The starting design was a nanobody modelled against a putative molybdenum carrier protein from Maridesulfovibrio sp. Its CDR3 loop lay along a strand of the target, while CDR2 and part of the framework rested on a neighbouring helix. Every effect described here comes from a model's assessment of the interface, so structures and outcomes alike were computed rather than measured.

The target sequence: MTIISGGQTGVDRGALDAAIEQGIPHRGWCPKGRKAEDGIIPARYNMYETTGWQYWIRTEKNVLDSDGTLVFPGKNKSKGTSLTIRLARKHGKPLAVVSLNSPDAAETVRAWIAANNIRTLNVAGPRESGEPGISLKTRELLGSLFTIRQVRKQHFQAATSGG

The starting nanobody: QVQLVESGGGLVQAGGSLRLSCAASGSTFSTLAVGWYRQAPGKQRDFLAVIVSDGRANYADSVKGRFTISRDNAKNTAYLQMNSLKVEDTAVYYCAAFNNGYNVLLYWGQGTQVTVSS

Computed backbone of the complex, before any changes:
């Protein structure tokens, strides 16, 4: 599993942070100059710059570079999130829109990933300024998907070594 | 709103077969993806198989070659054919459906018990 995002605050950043914490590969396209609403995207995020400054250019590249796009919407409409949805549909890429507040959100994401054999996942949604707290919610949900796998490995290894 | 009802569970000897059915009502079934999951006591629900609206299917490694998912859109029903059953397949089996698109919702059935005896 590889995580892709645009490096923006909010959902984008939460997804990258979850990947980094869990040792999952991450990357993504960002605008020329590593542009985001909070300034220059920090170097710890493995981002590649497009040739232009416009957000839509990197948004389309991230949709195309993935096996599918997962959108975590906010309470308010977001132009960037709406654009991502339209681009995924335009290019015939698998698309899921999942509320972070759904009690079955993690199981829904897992079911959709399996349904579409997704190995490279583009994650998109609102900026932090448009939906405060959404970065942490994204990080926690995606982290829980990866943490379950790591916990199983740790328990198995401890059982064999602790005798 | 979609309602899902599983059927076909029961008691079977190891090495045997069962076919589970998932009947849907209340929505256009042909546009939904349908998956099968199972949950043993004290464990999280495990993914088994999923079939999308166009008939493409994916399987968990643990059941590849033994389980086959299919759908009949005219009957609003999905099926899970389970062959070469093992005691570790004992669980409550759930079907789930979700709408690909703008508002993906996951609908769960009530579950059907499958018990595999040695």
């Amino acid at each position: 599993m590889t995580i892709i995002s645009g490096g923006q605050t909010g959902v984008d950043r939460g997804a990258l942070d979850a990947a980094i914490e869990q040792g999952i590969p991450h990357r993504g396209w960002c605008p020329k100059g590593r542009k985001a609403e909070d300034g220059i995207i920090p170097a710890r995020y493995n981002m590649y710059e497009t040739t232009g400054w416009q957000y839509w250019i990197r948004t389309e590249k991230n949709v195309l570079d993935s096996d599918g796009t997962l959108v975590f919407p906010g309470k308010n409409k977001s132009k960037g999130t709406s654009l991502t949805i339209r681009l995924a549909r335009k290019h015939g890429k698998p698309l899921a829109v999942v509320s972070l507040n759904s009690p079955d959100a993690a199981e829904t994401v897992r079911a959709w990933i399996a349904a579409n054999n997704i190995r490279t996942l583009n994650v998109a949604g609102p900026r932090e300024s448009g939906e405060p707290g959404i970065s942490l919610k994204t990080r926690e949900l995606l982290g829980s998907l990866f943490t379950i796998r790591q916990v199983r490995k740790q328990h198995f290894q401890a059982a064999t070594s602790g005798g | 709103q979609v309602q899902l009802v599983e059927s076909g569970g029961g008691l079977v000897q190891a090495g045997g077969s069962l076919r589970l059915s998932c009947a849907a009502s209340g929505s256009t079934f042909s546009t939904l993806a349908v998956g099968w999951y199972r949950q043993a006591p004290g464990k999280q629900r495990d993914f088994l198989a999923v079939i999308v609206s166009d008939g493409r299917a994916n399987y968990a490694d643990s059941v590849k070659g033994r389980f086959t998912i299919s759908r009949d859109n005219a009957k609003n029903t999905a099926y899970l054919q389970m062959n070469s059953l093992k005691v570790e397949d004992t669980a409550v089996y759930y079907c789930a459906a979700f709408n690909n698109g703008y508002n993906v919702l996951l609908y769960w059935g009530q579950g059907t018990q499958v018990t595999v005896s040695s």

Residues are numbered sequentially along each chain, not by an antibody scheme. The binder's Gly101 and Val104 made backbone hydrogen bonds with the target's strand at Val97, and its Tyr102 touched the target's Ile85. The binder's Phe47, Val50, Val52, Asn58, Phe98, Leu106 and Trp108 covered the target helix from Glu107 to Ala115. Each edit was made on the best design so far, called the reference.

With tryptophan in place of the binder's Asn58, the design was far less likely to bind, by the model. This CDR2 asparagine had hydrogen bonded to the backbone of the target's Ala114 and Ala115. A bulky indole probably could not reproduce those bonds, and no reliable pose emerged.

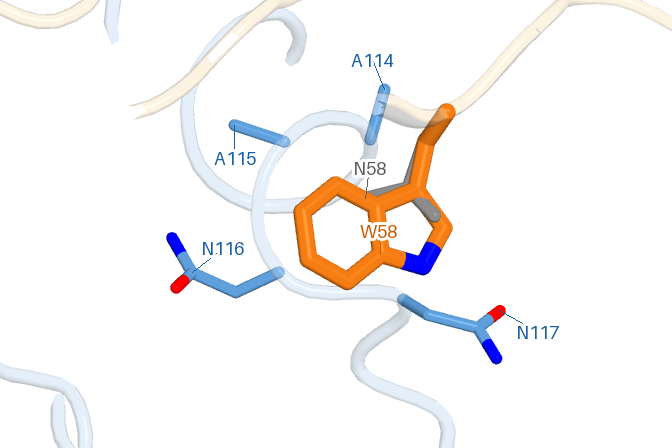
Tryptophan in place of Asn58, overlaid on the reference pose near target Ala114 and Ala115, with the old side chain gray, the new one orange and target residues blue. These views use one predicted model apiece and draw its polar contacts as dashes; only those that persist from model to model count as bonds in the text.

Tyrosine in place of Val104, in CDR3, had a negative predicted effect. Valine had packed against the target's Ala96 and Thr108. The ring also reached the target's Val97 and Trp112, but the pose shifted, and binder positions 101 and 104 both lost their backbone bonds to Val97. New contacts along the helix apparently did not compensate.

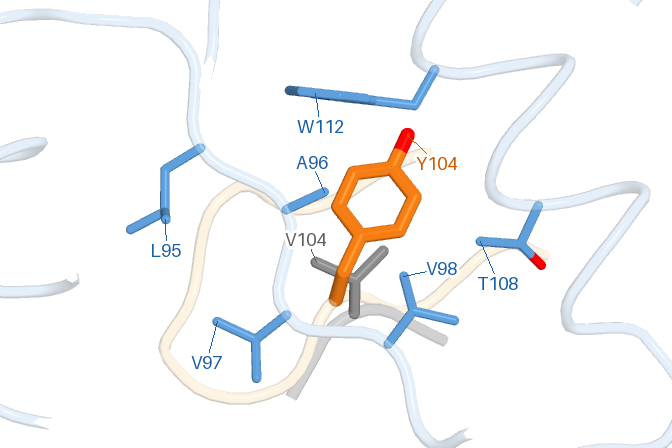
Tyrosine in place of Val104, with target Ala96, Val97, Thr108 and Trp112.

The modelled interface deteriorated with isoleucine in place of Val52. This CDR2 valine had rested on the target's Ala115, and the variant had no dependable pose. The spot may lack room for an extra carbon, though the contacts did not establish that.

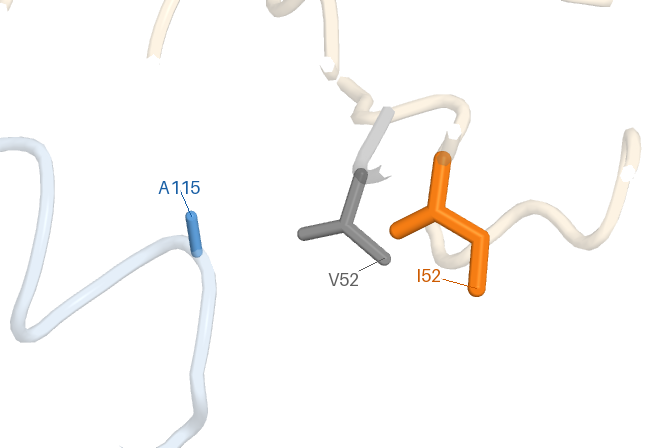
Isoleucine in place of Val52, beside target Ala115.

Threonine in place of Tyr102 had a strongly negative predicted effect. The CDR3 tyrosine had leaned on the target's Ile85, and the model could not place the variant with confidence. Threonine was perhaps too short to reach a partner.

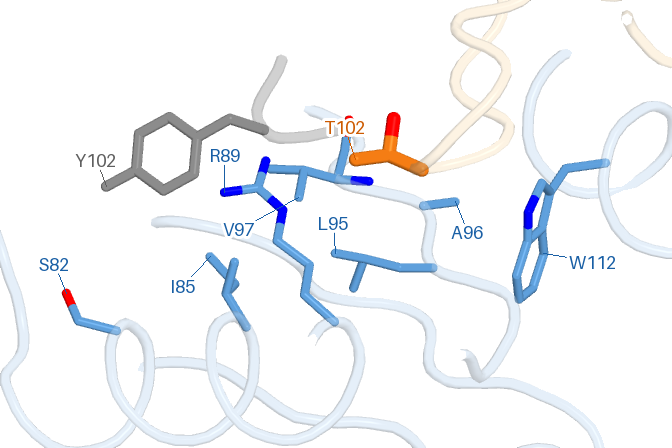
Threonine in place of Tyr102, overlaid on the reference pose near target Ile85 and Arg89.

With aspartate in place of Gly101, the modelled interface deteriorated sharply. The glycine had paired its backbone with the target's Val97, and no convincing pose remained. Glycine allows close approaches and unusual backbone angles, either of which a charged side chain might have prevented.

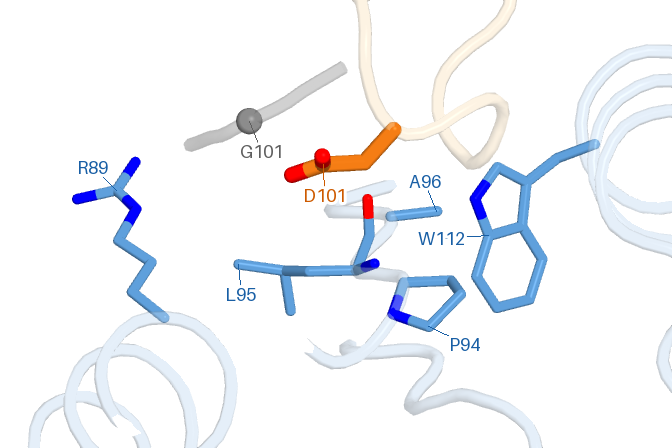
Aspartate in place of Gly101, overlaid on the reference pose near target Leu95 and Ala96.

Tyrosine in place of Asn58 left the nanobody less likely to bind, by the model. As with tryptophan, the pose became uncertain. Both results suggested that the backbone of the target's Ala114 and Ala115 suited a compact amide better than a ring.

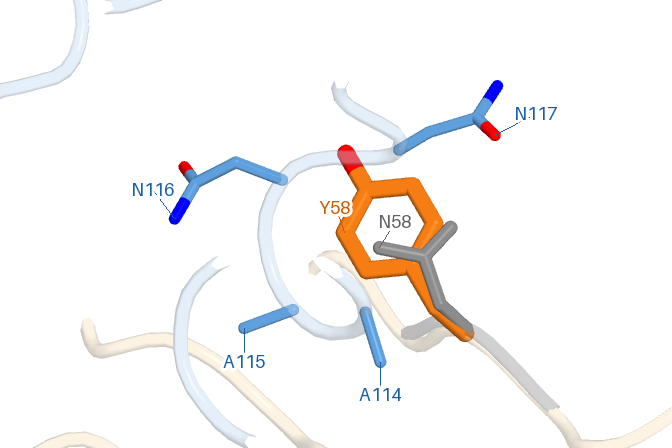
Tyrosine in place of Asn58, overlaid on the reference pose near target Ala114 and Ala115.

Glutamate in place of Tyr102 had a positive predicted effect, and this design became the reference. Where tyrosine had touched the target's Ile85, glutamate formed a salt bridge with its Arg89 and packed against Arg89 and Val97. The binder's Asn103 also gained a backbone bond to Val97. Since threonine had fared badly here, the benefit probably came from glutamate's charge and reach rather than from removing the ring.

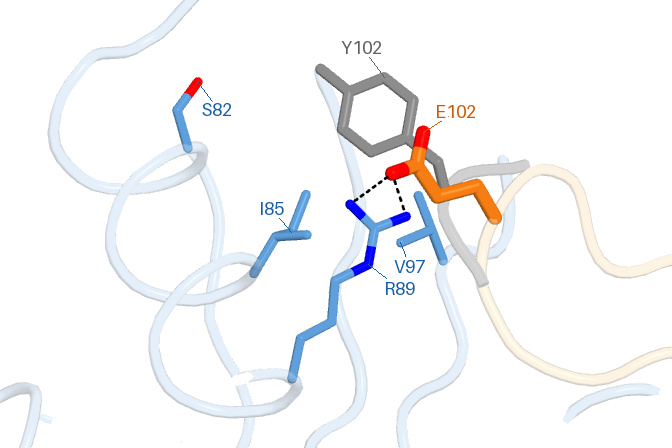
Glutamate in place of Tyr102, with target Ile85, Arg89 and Val97.

On this new reference, tyrosine in place of Asn103 made binding much less likely, by the model. The asparagine's backbone had bonded to the target's Val97, and the variant found no settled pose. A large side chain may have disturbed the loop's fit against the strand.

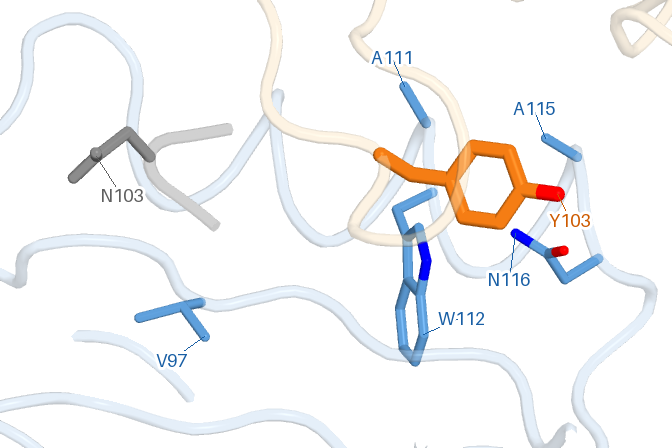
Tyrosine in place of Asn103, overlaid on the reference pose near target Val97 and Trp112.

The predicted effect of tryptophan in place of Val104 was strongly negative. Valine now sat against the target's Ala96, Val98 and Thr108, with a backbone bond to Val97. The model offered no trustworthy pose, plausibly because this niche between strand and helix was too small for an indole.

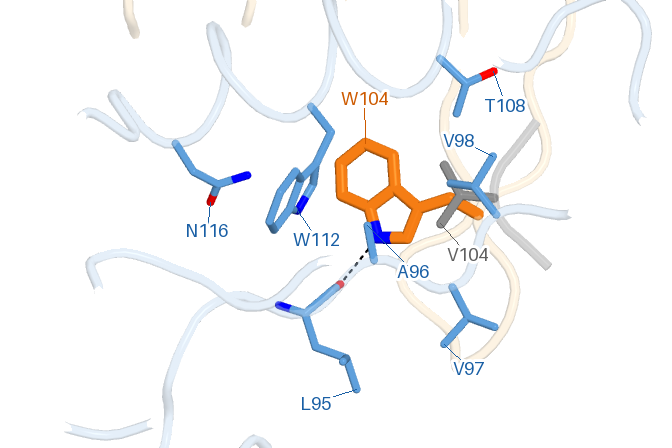
Tryptophan in place of Val104, with target Ala96, Val98 and Thr108.

The modelled interface deteriorated badly with alanine in place of Leu106. This CDR3 leucine had covered the target's Glu107 and Thr108. A lone methyl group presumably left that stretch of helix uncovered, and the placement became unreliable.

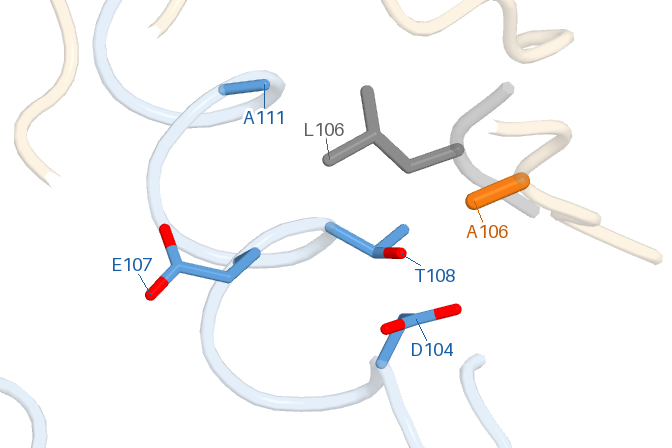
Alanine in place of Leu106, beside target Glu107 and Thr108.

Aspartate in place of Leu106 also made the design far less likely to bind, by the model. No clear pose formed. The edit exchanged nonpolar packing for a negative charge near the target's Glu107 and Asp104, which could have repelled it.

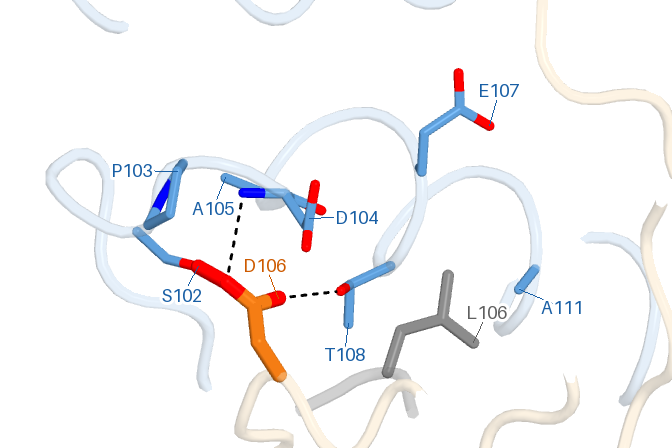
Aspartate in place of Leu106, with target Asp104, Glu107 and Thr108.

Tyrosine in place of Val104, now alongside the binder's Glu102, had a large negative predicted effect. This time there was no credible pose to replace valine's contacts with the target's Ala96, Val98 and Thr108. The ring again seemed too big for the site.

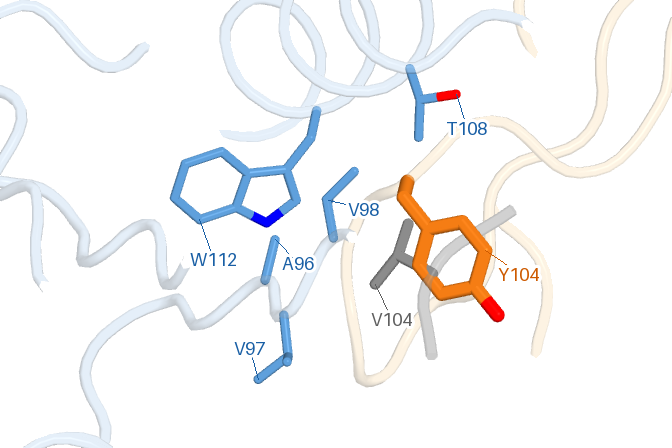
Tyrosine in place of Val104, overlaid on the reference pose near target Ala96, Val98 and Thr108.

With phenylalanine in place of Leu105, the modelled interface deteriorated. The CDR3 leucine had only grazed the target's Ser102 and Thr108, and phenylalanine made no lasting contact. The pose shifted: the binder's Glu102 traded the target's Val97 for Ile85, and its Asn103 lost the backbone bond to Val97. The cost therefore looked indirect.

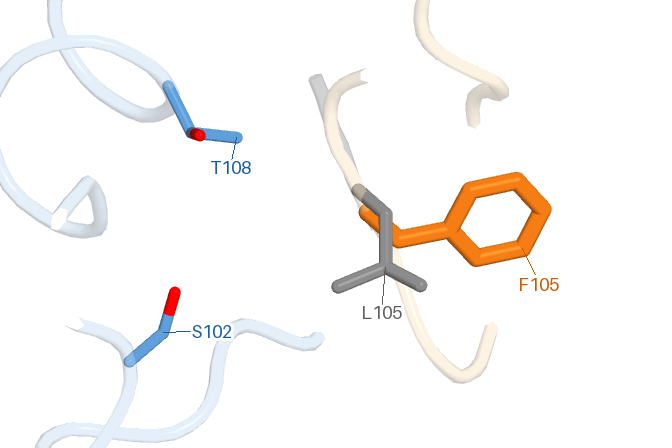
Phenylalanine in place of Leu105, near target Ser102 and Thr108.

Tyrosine in place of Leu106 sharply lowered the modelled likelihood of binding. Leucine's packing on the target's Glu107 and Thr108 gave way to an uncertain pose. With smaller, charged and aromatic replacements all faring poorly, the position appeared to need a medium-sized aliphatic side chain.

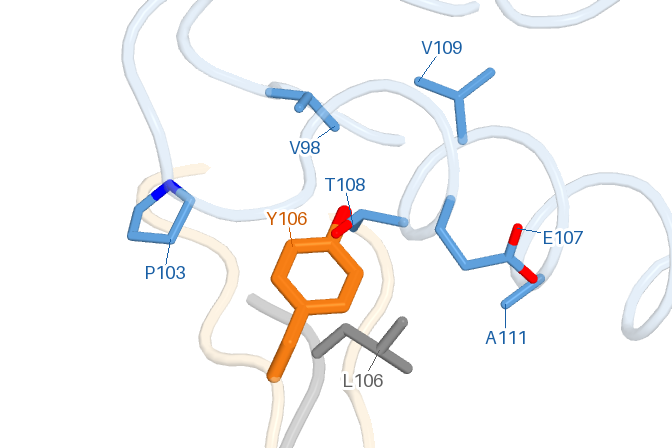
Tyrosine in place of Leu106, overlaid on the reference pose near target Glu107 and Thr108.

With proline in place of Val104, the modelled interface improved greatly, and this design became the reference. Proline kept valine's packing on the target's Ala96 and Thr108 but gave up the Val98 contact and the backbone bond to Val97. As the pose shifted, the binder's Tyr37 packed on the target's Glu107 and bonded to its backbone, and the binder's Phe47 reached Arg110. In exchange, the binder's Phe98 and Asn100 lost the target's Trp112, and its Asn58 lost the bond to Ala115. Proline may have stiffened the loop while remaining compact enough to fit, but the contacts alone did not explain so large a gain.

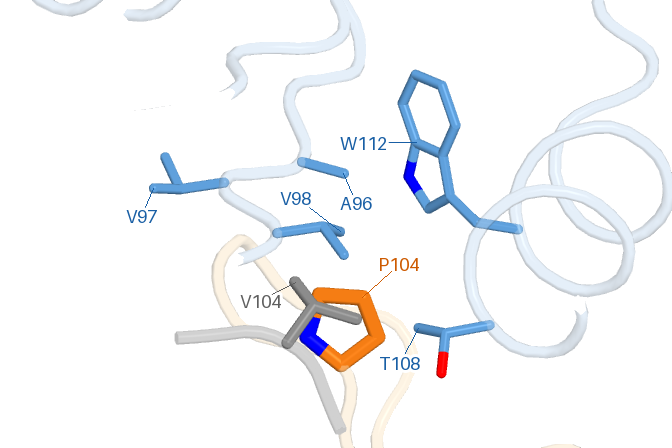
Proline in place of Val104, with target Ala96, Val97 and Thr108.

Valine in place of Ala33, in CDR1, left the modelled interface about the same and was not kept. Alanine had made no steady contact, whereas valine reached the target's Ala115. The binder's Phe98 lost that same partner, and other contacts were reshuffled, so gains and losses seemed to cancel.

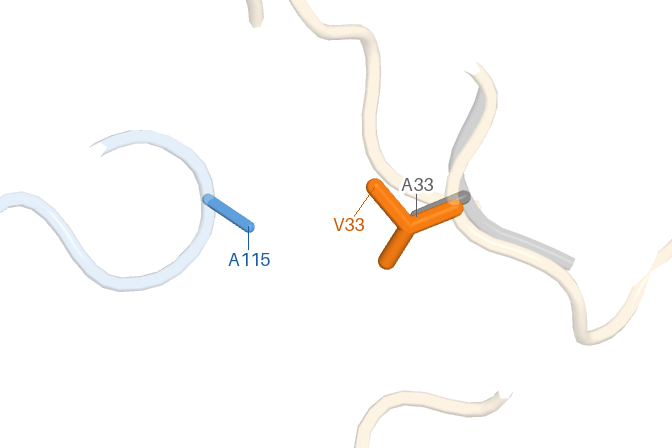
Valine in place of Ala33, beside target Ala115.

The predicted effect of histidine in place of Asn99 was neutral, so the reference stood. Neither side chain at this CDR3 position held a contact with the target, which probably explained the indifference.

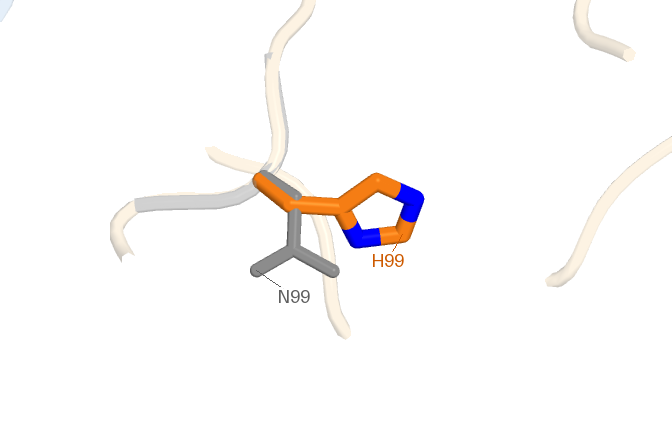
Histidine in place of Asn99, with no target residue close enough to be drawn.

The best design overall carried two edits, glutamate in place of Tyr102 and proline in place of Val104. Its interface was confidently predicted, and by the model it was far more likely to bind than the starting design.

Its sequence: QVQLVESGGGLVQAGGSLRLSCAASGSTFSTLAVGWYRQAPGKQRDFLAVIVSDGRANYADSVKGRFTISRDNAKNTAYLQMNSLKVEDTAVYYCAAFNNGENPLLYWGQGTQVTVSS

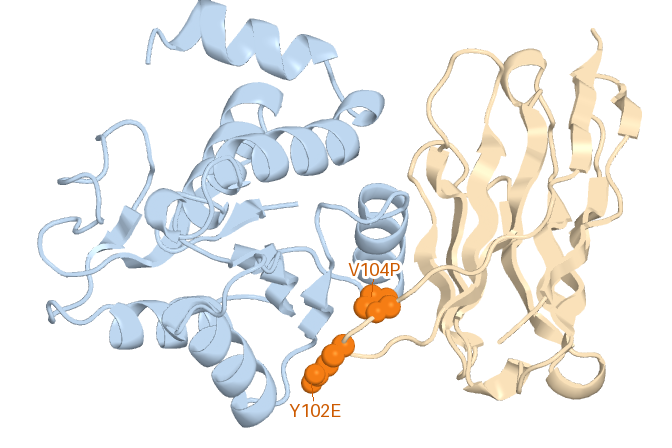
The final complex, with the target pale blue, the binder pale orange and the side chains that differ from the start as orange spheres.

For this target, the predictions favored a CDR3 fitted closely to the strand and the adjacent helix. They favored glutamate at binder position 102, pairing its charge with the target's Arg89 and its backbone with Val97. Position 104 did best with a compact proline against the target's Ala96 and Thr108, and position 106 with leucine over Glu107 and Thr108.

Along the target helix, the model preferred the binder's small Val52 on Ala115 and its Asn58 bonded to the backbone of Ala114. The binder's Tyr37, Phe47, Val50, Phe98, Asn100 and Trp108 completed the interface, though none was varied. The predictions argued against aromatic rings at binder positions 58 and 103 through 106, aspartate at 101 or 106, shrinking 102 to threonine or 106 to alanine, and enlarging 52 to isoleucine.